# Mutating a nanobody against a COQ10 START domain protein

The target is coenzyme Q-binding protein COQ10 START domain-containing protein: MNLFVLRLRIFIMTKVGSRVFIDAPVERVFSRITQHDICNDWLEFVSSARYTTKEKTGVGASAHHWGQVMGRKMEWDGRVIEWAENDCIVWQAISGTPQAMRMKAVNRVENEGNGTRYSLEVEYMPPYSILGRIMDLVMIKRNIRKMVQHSTQNLKRILEQS

The starting nanobody, numbered sequentially along its chain: QVQLQESGGGLVQPGGSLRLSCTASESTDNIDVWGWYRQISGKERELVARIPNHFDITDYSDSVKGRFTITRDNTKNTVYLQMNSLKRGDTAVYYCNAIVDDGDDTKNIWGQGTQVTVSS

Backbone model:
């Protein structure tokens, strides 16, 4: 019996990410992603979003979201828990199914040559209590990965067309 | 690409035990699920056991529940199958499987198989 194996039986957050190069300055990319009330133009998870706080930037800015994952409609509130200008914005779900999965979206921008390396990473707790099968974990992860990849590609397209 | 190498097969009497090992050629960070399958002569390959790489849940076929145990050691890039109370019906080629997520797609990776023979 391995005591370390027994002590390491903890829940690990699943992380799914995508990174793209965007031929635009960091400031333009960051400015676009901070416009959260129109994030549905590129963020595939979201059909519509509306700020619920007076503050629209910085830690504590919050929004209500309507969205869809794997054909299932959902609503949730999210809150900014990290904000570093021209560097990083982290949104955390605080209600609904995304909160029950402890979902968090990490946006990062970095200078790369004359453009920007944009990264979107989604972290979540797999919904063990809902799943009857290990293979459902694979299907959920695959779907979320595709949505993250599409989202980063959409943002690239929007910023490079203008 | 990840490659899988099984070991630990062999000849054993009914009621005996064997431990199979399967080692990945690279870091296991991109493995989502480990599996053990078997092919009994004249039949299709069937699931024996599964374990996610990052969660403490397991899945077993009914024919092996209570007798077989799947475990993993991520520090060694290795999954194990402890087979106890072996029966003649457990005679098969045992295959290691990994579901690998390389960031763009998911793939099933298979080992070459190891023979387990239960006979007196």
């Amino acid at each position: 019996m391995n005591l370390f194996v027994l002590r390491l039986r903890i829940f690990i957050m699943t992380k799914v990410g995508s990174r793209v190069f965007i031929d635009a300055p960091v400031e333009r990319v960051f400015s676009r992603i901070t416009q959260h009330d129109i994030c549905n133009d590129w963020l595939e998870f979201v059909s519509s979003a509306r700020y619920t706080t007076k503050e629209k930037t910085g830690v504590g800015a919050s929004a209500h979201h309507w969205g869809q994952v794997m054909g299932r409609k959902m609503e949730w509130d999210g809150r900014v828990i990290e904000w570093a200008e021209n560097d990083c914005i982290v949104w955390q779900a605080i209600s609904g199914t995304p909160q029950a999965m402890r979902m968090k979206a990490v946006n990062r921008v970095e200078n790369e040559g004359n453009g920007t390396r944009y990264s979107l990473e989604v972290e979540y707790m797999p919904p063990y209590s809902i799943l009857g099968r290990i293979m459902d974990l694979v299907m959920i992860k695959r779907n979320i990965r595709k949505m993250v990849q599409h989202s980063t590609q959409n943002l690239k397209r929007i910023l490079e067309q203008s | 690409q990840v490659q899988l190498q099984e070991s630990g097969g062999g000849l054993v009497q009914p009621g005996g035990s064997l431990r199979l090992s399967c080692t990945a050629s690279e870091s296991t960070d991109n493995i989502d699920v480990w599996g053990w399958y078997r092919q009994i002569s004249g039949k299709e390959r069937e699931l024996v056991a599964r374990i996610p790489n990052h969660f403490d849940i397991t899945d077993y076929s009914d024919s092996v529940k209570g007798r077989f145990t799947i475990t993993r050691d991520n520090t060694k890039n290795t999954v194990y199958l402890q087979m106890n109370s072996l029966k003649r019906g457990d005679t098969a080629v045992y295959y290691c499987n990994a579901i690998v997520d390389d960031g763009d797609d998911t793939k099933n990776i298979w080992g070459q198989g190891t023979q387990v023979t239960v006979s007196s």

All structures here are computed, so every effect on binding is a prediction rather than a measurement.

## D32Q + I57V

What happens when the nanobody takes D32Q in CDR1 and I57V in CDR2?

The pair is predicted to impair binding severely. In the starting design, the initial baseline, binder D32 forms a salt bridge with target K141, and binder I57 rests against target I134. Glutamine removes the charge and valine shortens the hydrophobic side chain. Either could matter, but the variant cannot be placed reliably on the target.

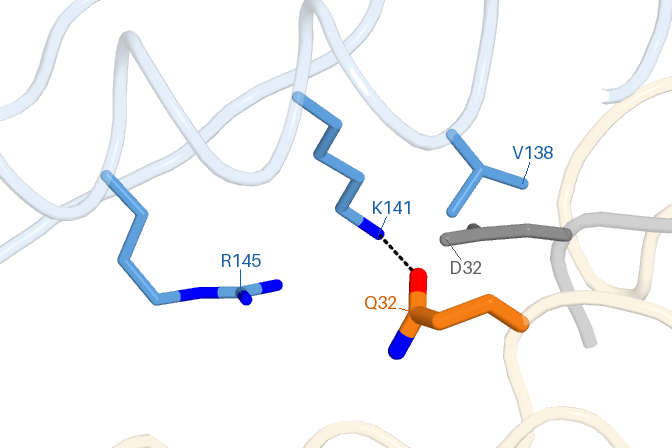
D32Q near target V138, K141 and R145, with the old side chain gray, the new one orange and target residues blue. Here and below, any dashes link polar atoms that lie close in one sampled model; the text goes by what most predictions agree on, which may be fewer bonds.

## R50S + D59M

How does CDR2 respond to R50S + D59M?

The calculation strongly disfavors this variant, leaving its binding mode uncertain. Both original residues lie against target I134, and binder R50 also reaches target M135. Charged side chains can pack through their carbon atoms, and serine is probably too short to replace arginine's stem, though D59M may contribute.

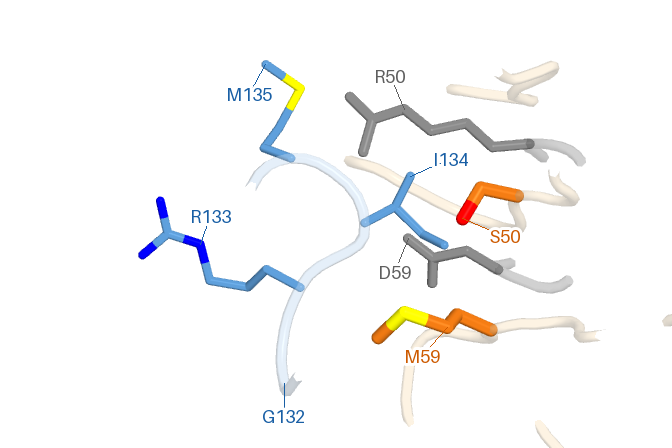
R50S and D59M beside target G132, R133, I134 and M135.

## D32E + D104N

What follows from two conservative mutations, D32E in CDR1 and D104N in CDR3?

They are expected to hurt binding. In the baseline, binder D32 pairs with target K141, while binder D104 only grazes target Q149. Glutamate keeps the charge but adds a carbon, so the salt bridge may be sensitive to length. Without a dependable model of the variant, that remains an inference.

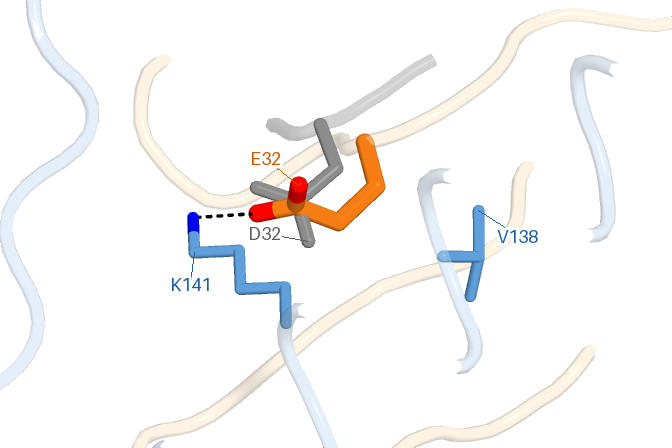
D32E with target V138 and K141.

## D56P + T106E

How does the binder fare with D56P in CDR2 and T106E in CDR3?

This pair is predicted to improve binding and becomes the baseline. Binder T106 hardly reaches target R142, whereas E106 lies against it and forms a salt bridge with target R145. Proline gives up binder D56's contact with target R9. A longer, acidic side chain facing a basic helix plausibly explains the gain, although neither mutation is tested alone.

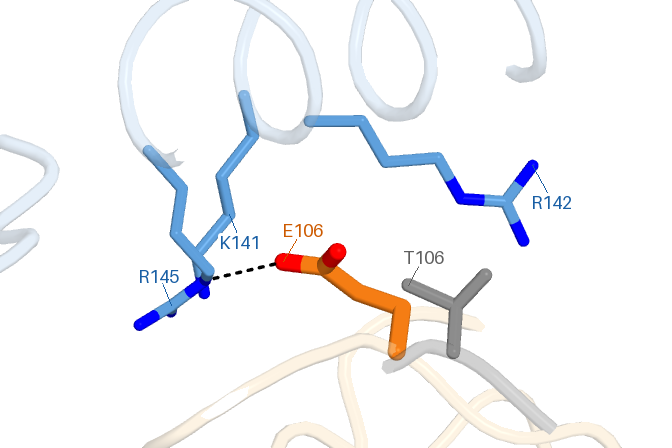
T106E facing target K141, R142 and R145.

## F55D + G103M + N108G

What does F55D in CDR2 do alongside G103M + N108G in CDR3?

Together they are predicted to destabilize the complex greatly, and no trustworthy pose emerges. In the baseline, binder F55 sits against target I12 and L131, hydrophobic partners ill suited to aspartate. Binder G103 brushes target G17 and R145, where methionine may lack room. Binder N108 has no lasting contact to lose.

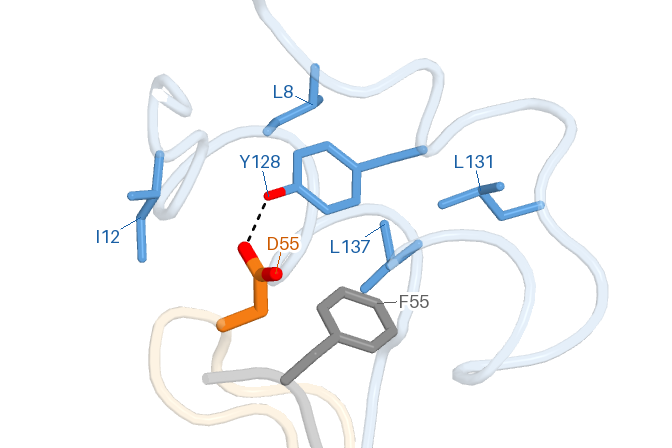
F55D among target I12, Y128 and L131.

## D32G + F55V + D59V

Do D32G in CDR1 and F55V + D59V in CDR2 help or hurt?

They are expected to hurt badly. Glycine cannot keep binder D32's bridge to target K141, and valine offers target I12 and L131 less surface than binder F55 does. Binder D59 only skims target I134 in this baseline. The variant's placement is unresolved, so these costs are inferred.

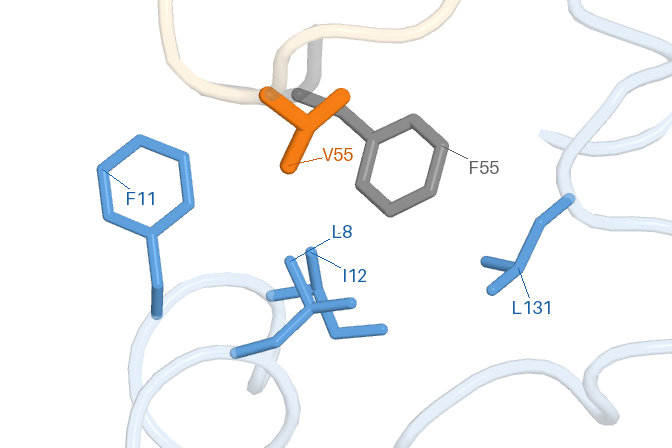
F55V near target F11, I12 and L131.

## V33Q + R50Y + I57F

What is the effect of V33Q in CDR1 with R50Y + I57F in CDR2?

The combination is predicted to diminish binding sharply. All three original residues gather around target I134, with binder R50 also touching target M135. A polar amide and two rigid rings may disrupt that close hydrophobic fit, but the modeled complex is too uncertain to show how.

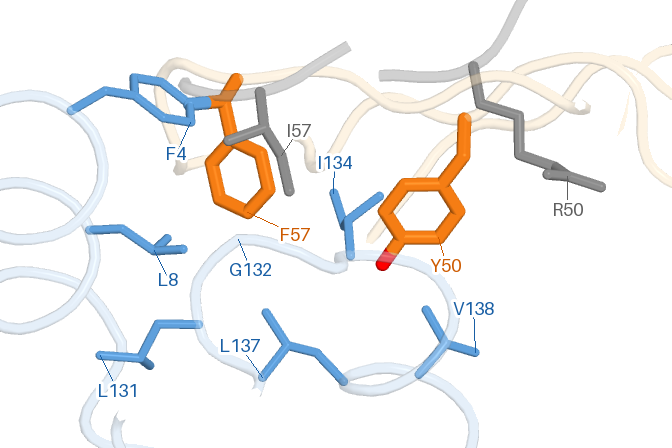
R50Y and I57F around target L131, I134 and L137.

## F55E + N108D

What comes of adding two acids, F55E in CDR2 and N108D in CDR3?

The calculation disfavors them. Binder E55 trades phenylalanine's packing against target I12 and L131 for a salt bridge to target R9, plus a hydrogen bond and packing with target Y128. Binder position 108 stays disengaged. The new polar contacts may not repay the lost hydrophobic burial in this setting, or the added charge at 108 may carry its own cost.

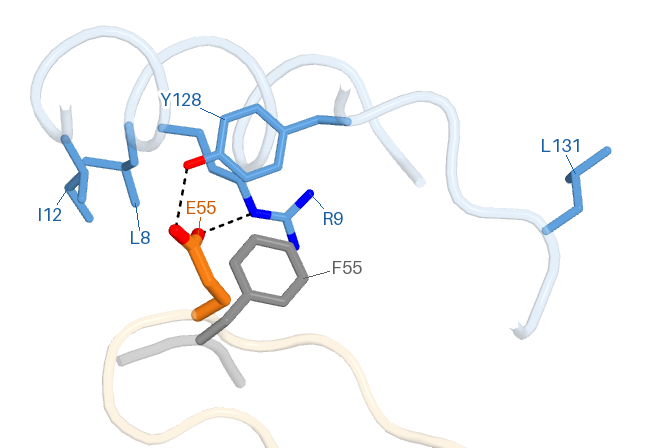
F55E with target R9, I12, Y128 and L131.

## I51P + F55L

How do I51P + F55L, both in CDR2, affect the complex?

They are predicted to destabilize it severely, with no convincing bound arrangement. Binder I51 has only marginal contact with target I134, while binder F55 meets target I12 and L131. Leucine stays hydrophobic, but proline removes a backbone hydrogen-bond donor and could misalign the neighboring binder residues R50 and P52.

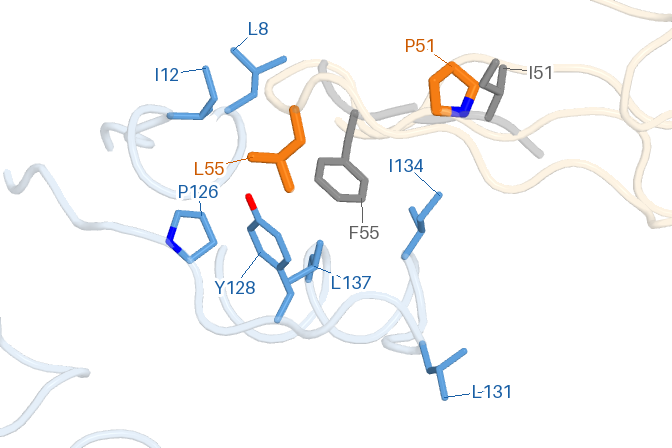
I51P and F55L near target I12, L131 and I134.

## I51R + I99L

What if two isoleucines change, through I51R in CDR2 and I99L in CDR3?

This variant is predicted to impair binding. Binder position 51 still just grazes target I134. Binder L99 keeps target V138 but loses M135, and binder R50 loses its packing against target I134. Leucine's different branching may fit this helical surface less well, while I51R may disturb its neighbor.

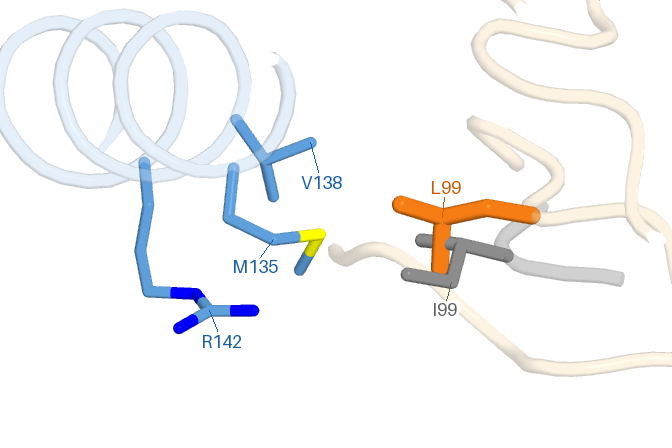
I99L beside target M135, V138 and R142.

## F55L + I57T

Where does F55L + I57T in CDR2 leave the design?

Predicted binding is essentially unchanged, and the baseline stays. Binder L55 leans on target Y128 in place of I12 and L131, while binder T57 preserves the contact with target I134. The exchange appears even. Leucine's tolerance here also points toward proline as the likelier problem in I51P + F55L.

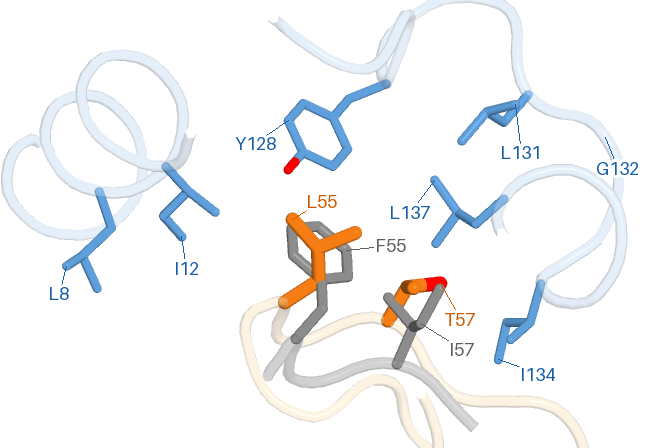
F55L and I57T with target I12, Y128, L131 and I134.

## V33K + T58Y + E106Q

What results from V33K + T58Y + E106Q, one mutation in each CDR?

The set is expected to hurt binding greatly and yields no reliable pose. Lysine puts a charge where binder V33 meets hydrophobic target I134, and glutamine cannot sustain binder E106's salt bridge to target R145. Tyrosine adds bulk where binder T58 lightly contacts target I134. Any of these could contribute.

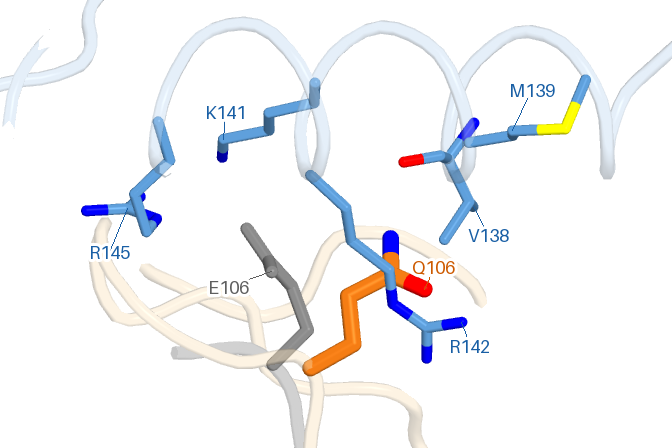
E106Q near target R142 and R145, with the variant laid onto the baseline's pose.

## D32E + G103R

How does D32E in CDR1 fare with G103R in CDR3?

The pair is heavily disfavored by the calculation, and its geometry is uncertain. The acid that pairs with target K141 is again lengthened. Arginine also brings bulk and positive charge to a binder position bordering target G17 and R145, which may explain why this variant fares worse than D32E + D104N did against its own baseline.

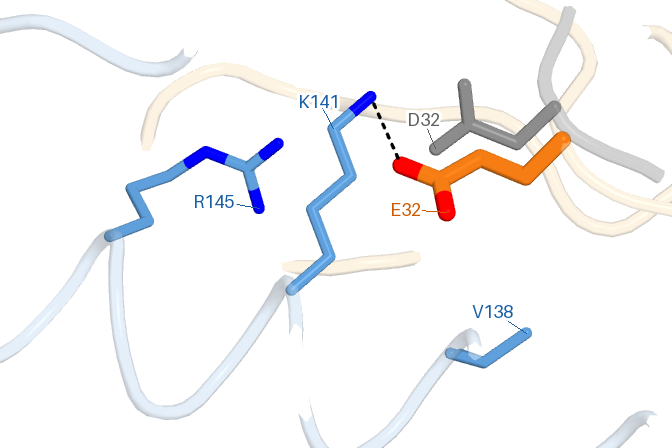
D32E alongside target V138, K141 and R145.

## F55E + I57L + D104Y

What happens when F55E + I57L in CDR2 accompany D104Y in CDR3?

They are predicted to boost binding greatly, giving a new baseline with a shifted pose. Binder D104's backbone hydrogen bond to target Q149 gives way to Y104 lying across target strand residues G17, S18, R19 and E121, hydrogen bonding to the last two. Binder G103 gains a backbone-to-backbone hydrogen bond with target G17, and binder D101 adds packing and a backbone hydrogen bond to target K141.

In CDR2, E55 touches target F11 instead of I12 and L131, and L57 retains target I134. Tyrosine's broad ring and polar hydroxyl suit the strand surface and are the likeliest source of the gain, though no variant isolates them.

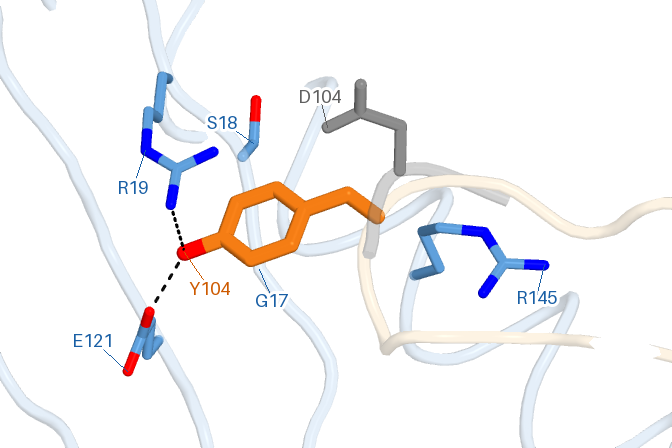
D104Y against target G17, S18, R19 and E121, with the old binder laid onto the new pose.

## R50Y + E55S + I99R

What do R50Y + E55S in CDR2 and I99R in CDR3 bring?

They are predicted to diminish binding steeply. Binder R99 keeps target V138 but loses M135 and sits near target R142, suggesting charge repulsion. Binder S55 gives up target F11 and scarcely reaches Y128, while binder D101 loses its backbone hydrogen bond to target K141. Binder Y50 keeps target M135 and adds I134, so its contacts show no obvious fault.

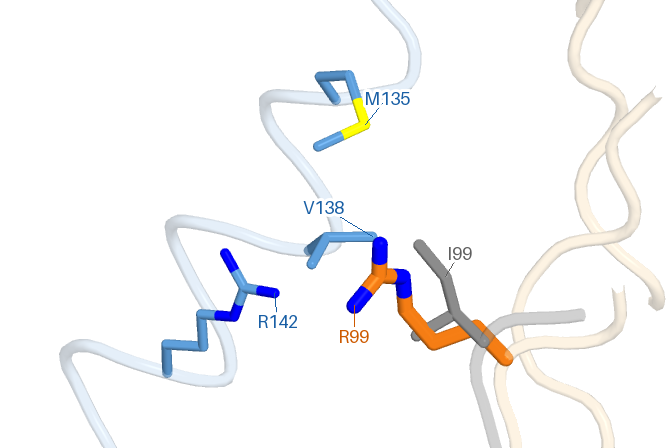
I99R near target M135, V138 and R142.

## T28S + P52L

How does the complex respond to T28S in CDR1 and P52L in CDR2?

These mutations are predicted to stabilize it, and both enter the baseline. Binder position 28 makes no persistent contact either way. Binder L52 keeps proline's contact with target I134 and extends to Y128, so added hydrophobic packing is a plausible cause.

Elsewhere, binder D59 gains a hydrogen bond to the target I134 backbone, and binder G103's backbone gains one to target R145. Binder D101 loses its backbone bond to target K141, and binder E106 its bridge to target R145.

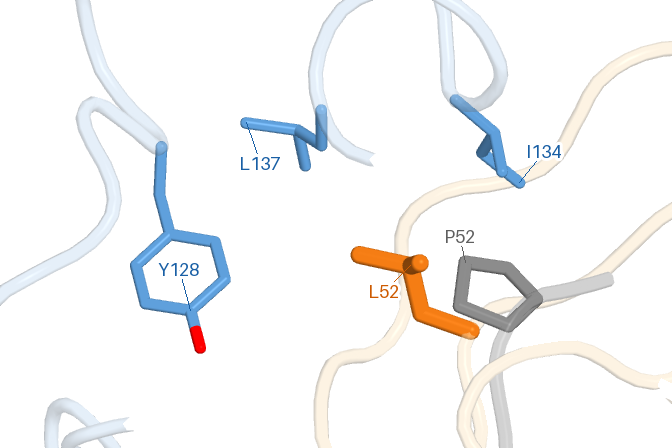
P52L beside target Y128, I134 and L137.

## D59V + E106D

What is the outcome of D59V in CDR2 with E106D in CDR3?

The pair is expected to hurt binding. Binder V59 still touches target I134 but cannot hydrogen bond to its backbone. Binder D106 bridges both target R142 and R145, where E106 bridges only R142. The lost hydrogen bond may outweigh the added salt bridge.

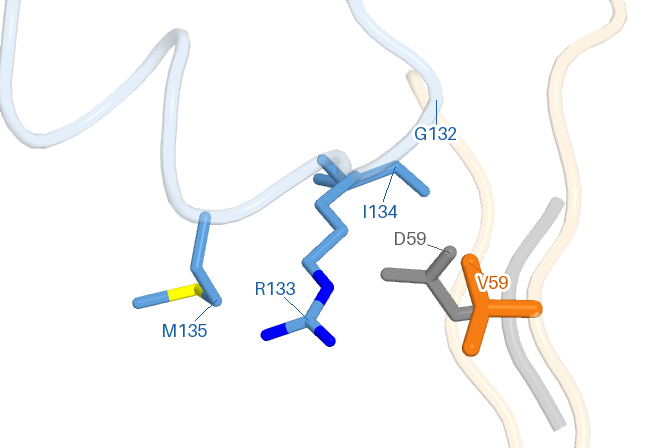
D59V with target G132, R133, I134 and M135.

## L57I + D59N

What do L57I + D59N do in CDR2?

The calculation is about neutral, so the baseline stands. Binder I57 keeps target I134 and adds Y128, while binder N59 hydrogen bonds to the backbone of target G132 as well as I134. These extra contacts bring no clear predicted gain, but the contrast with valine suggests that position 59 needs hydrogen bonding more than charge.

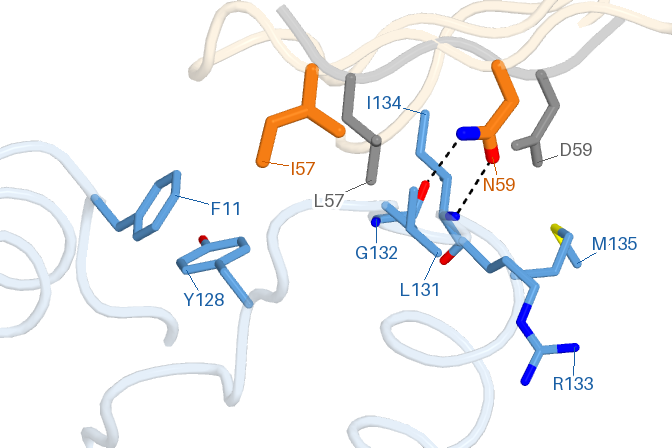
L57I and D59N near target Y128, G132 and I134.

## T28S + P52L + F55E + D56P + I57L + D104Y + T106E

The best design carries these mutations, has a confidently modeled interface and is predicted to bind far better than the start: QVQLQESGGGLVQPGGSLRLSCTASESSDNIDVWGWYRQISGKERELVARILNHEPLTDYSDSVKGRFTITRDNTKNTVYLQMNSLKRGDTAVYYCNAIVDDGYDEKNIWGQGTQVTVSS

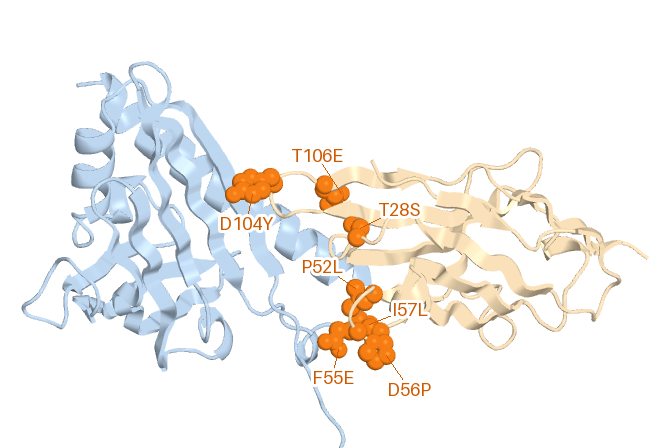
The whole final complex, with the target pale blue, the binder pale orange and side chains that differ from the start as orange spheres.

The predictions favor a binder that surrounds the target's hydrophobic helical patch. Binder V33, R50, L52 and L57 enclose target I134, with R50 reaching target M135 and L52 reaching target Y128, while binder I99 covers target V138. Binder position 59 suits aspartate or asparagine, which can bond to the target backbone.

They also favor acids at binder positions 32, 101 and 106, facing target K141, R142 and R145, and a glycine at 103 followed by tyrosine at 104 against the target strands. Binder position 55 depends on context, with glutamate meeting target R9 and Y128 in the final model.

Because mutations always come in groups, the cautions are inferences. The predictions argue against replacing binder D32, even with glutamate, and against polar residues at 33, proline at 51, valine at 59, bulk at 103 and added positive charge facing the target's basic helix.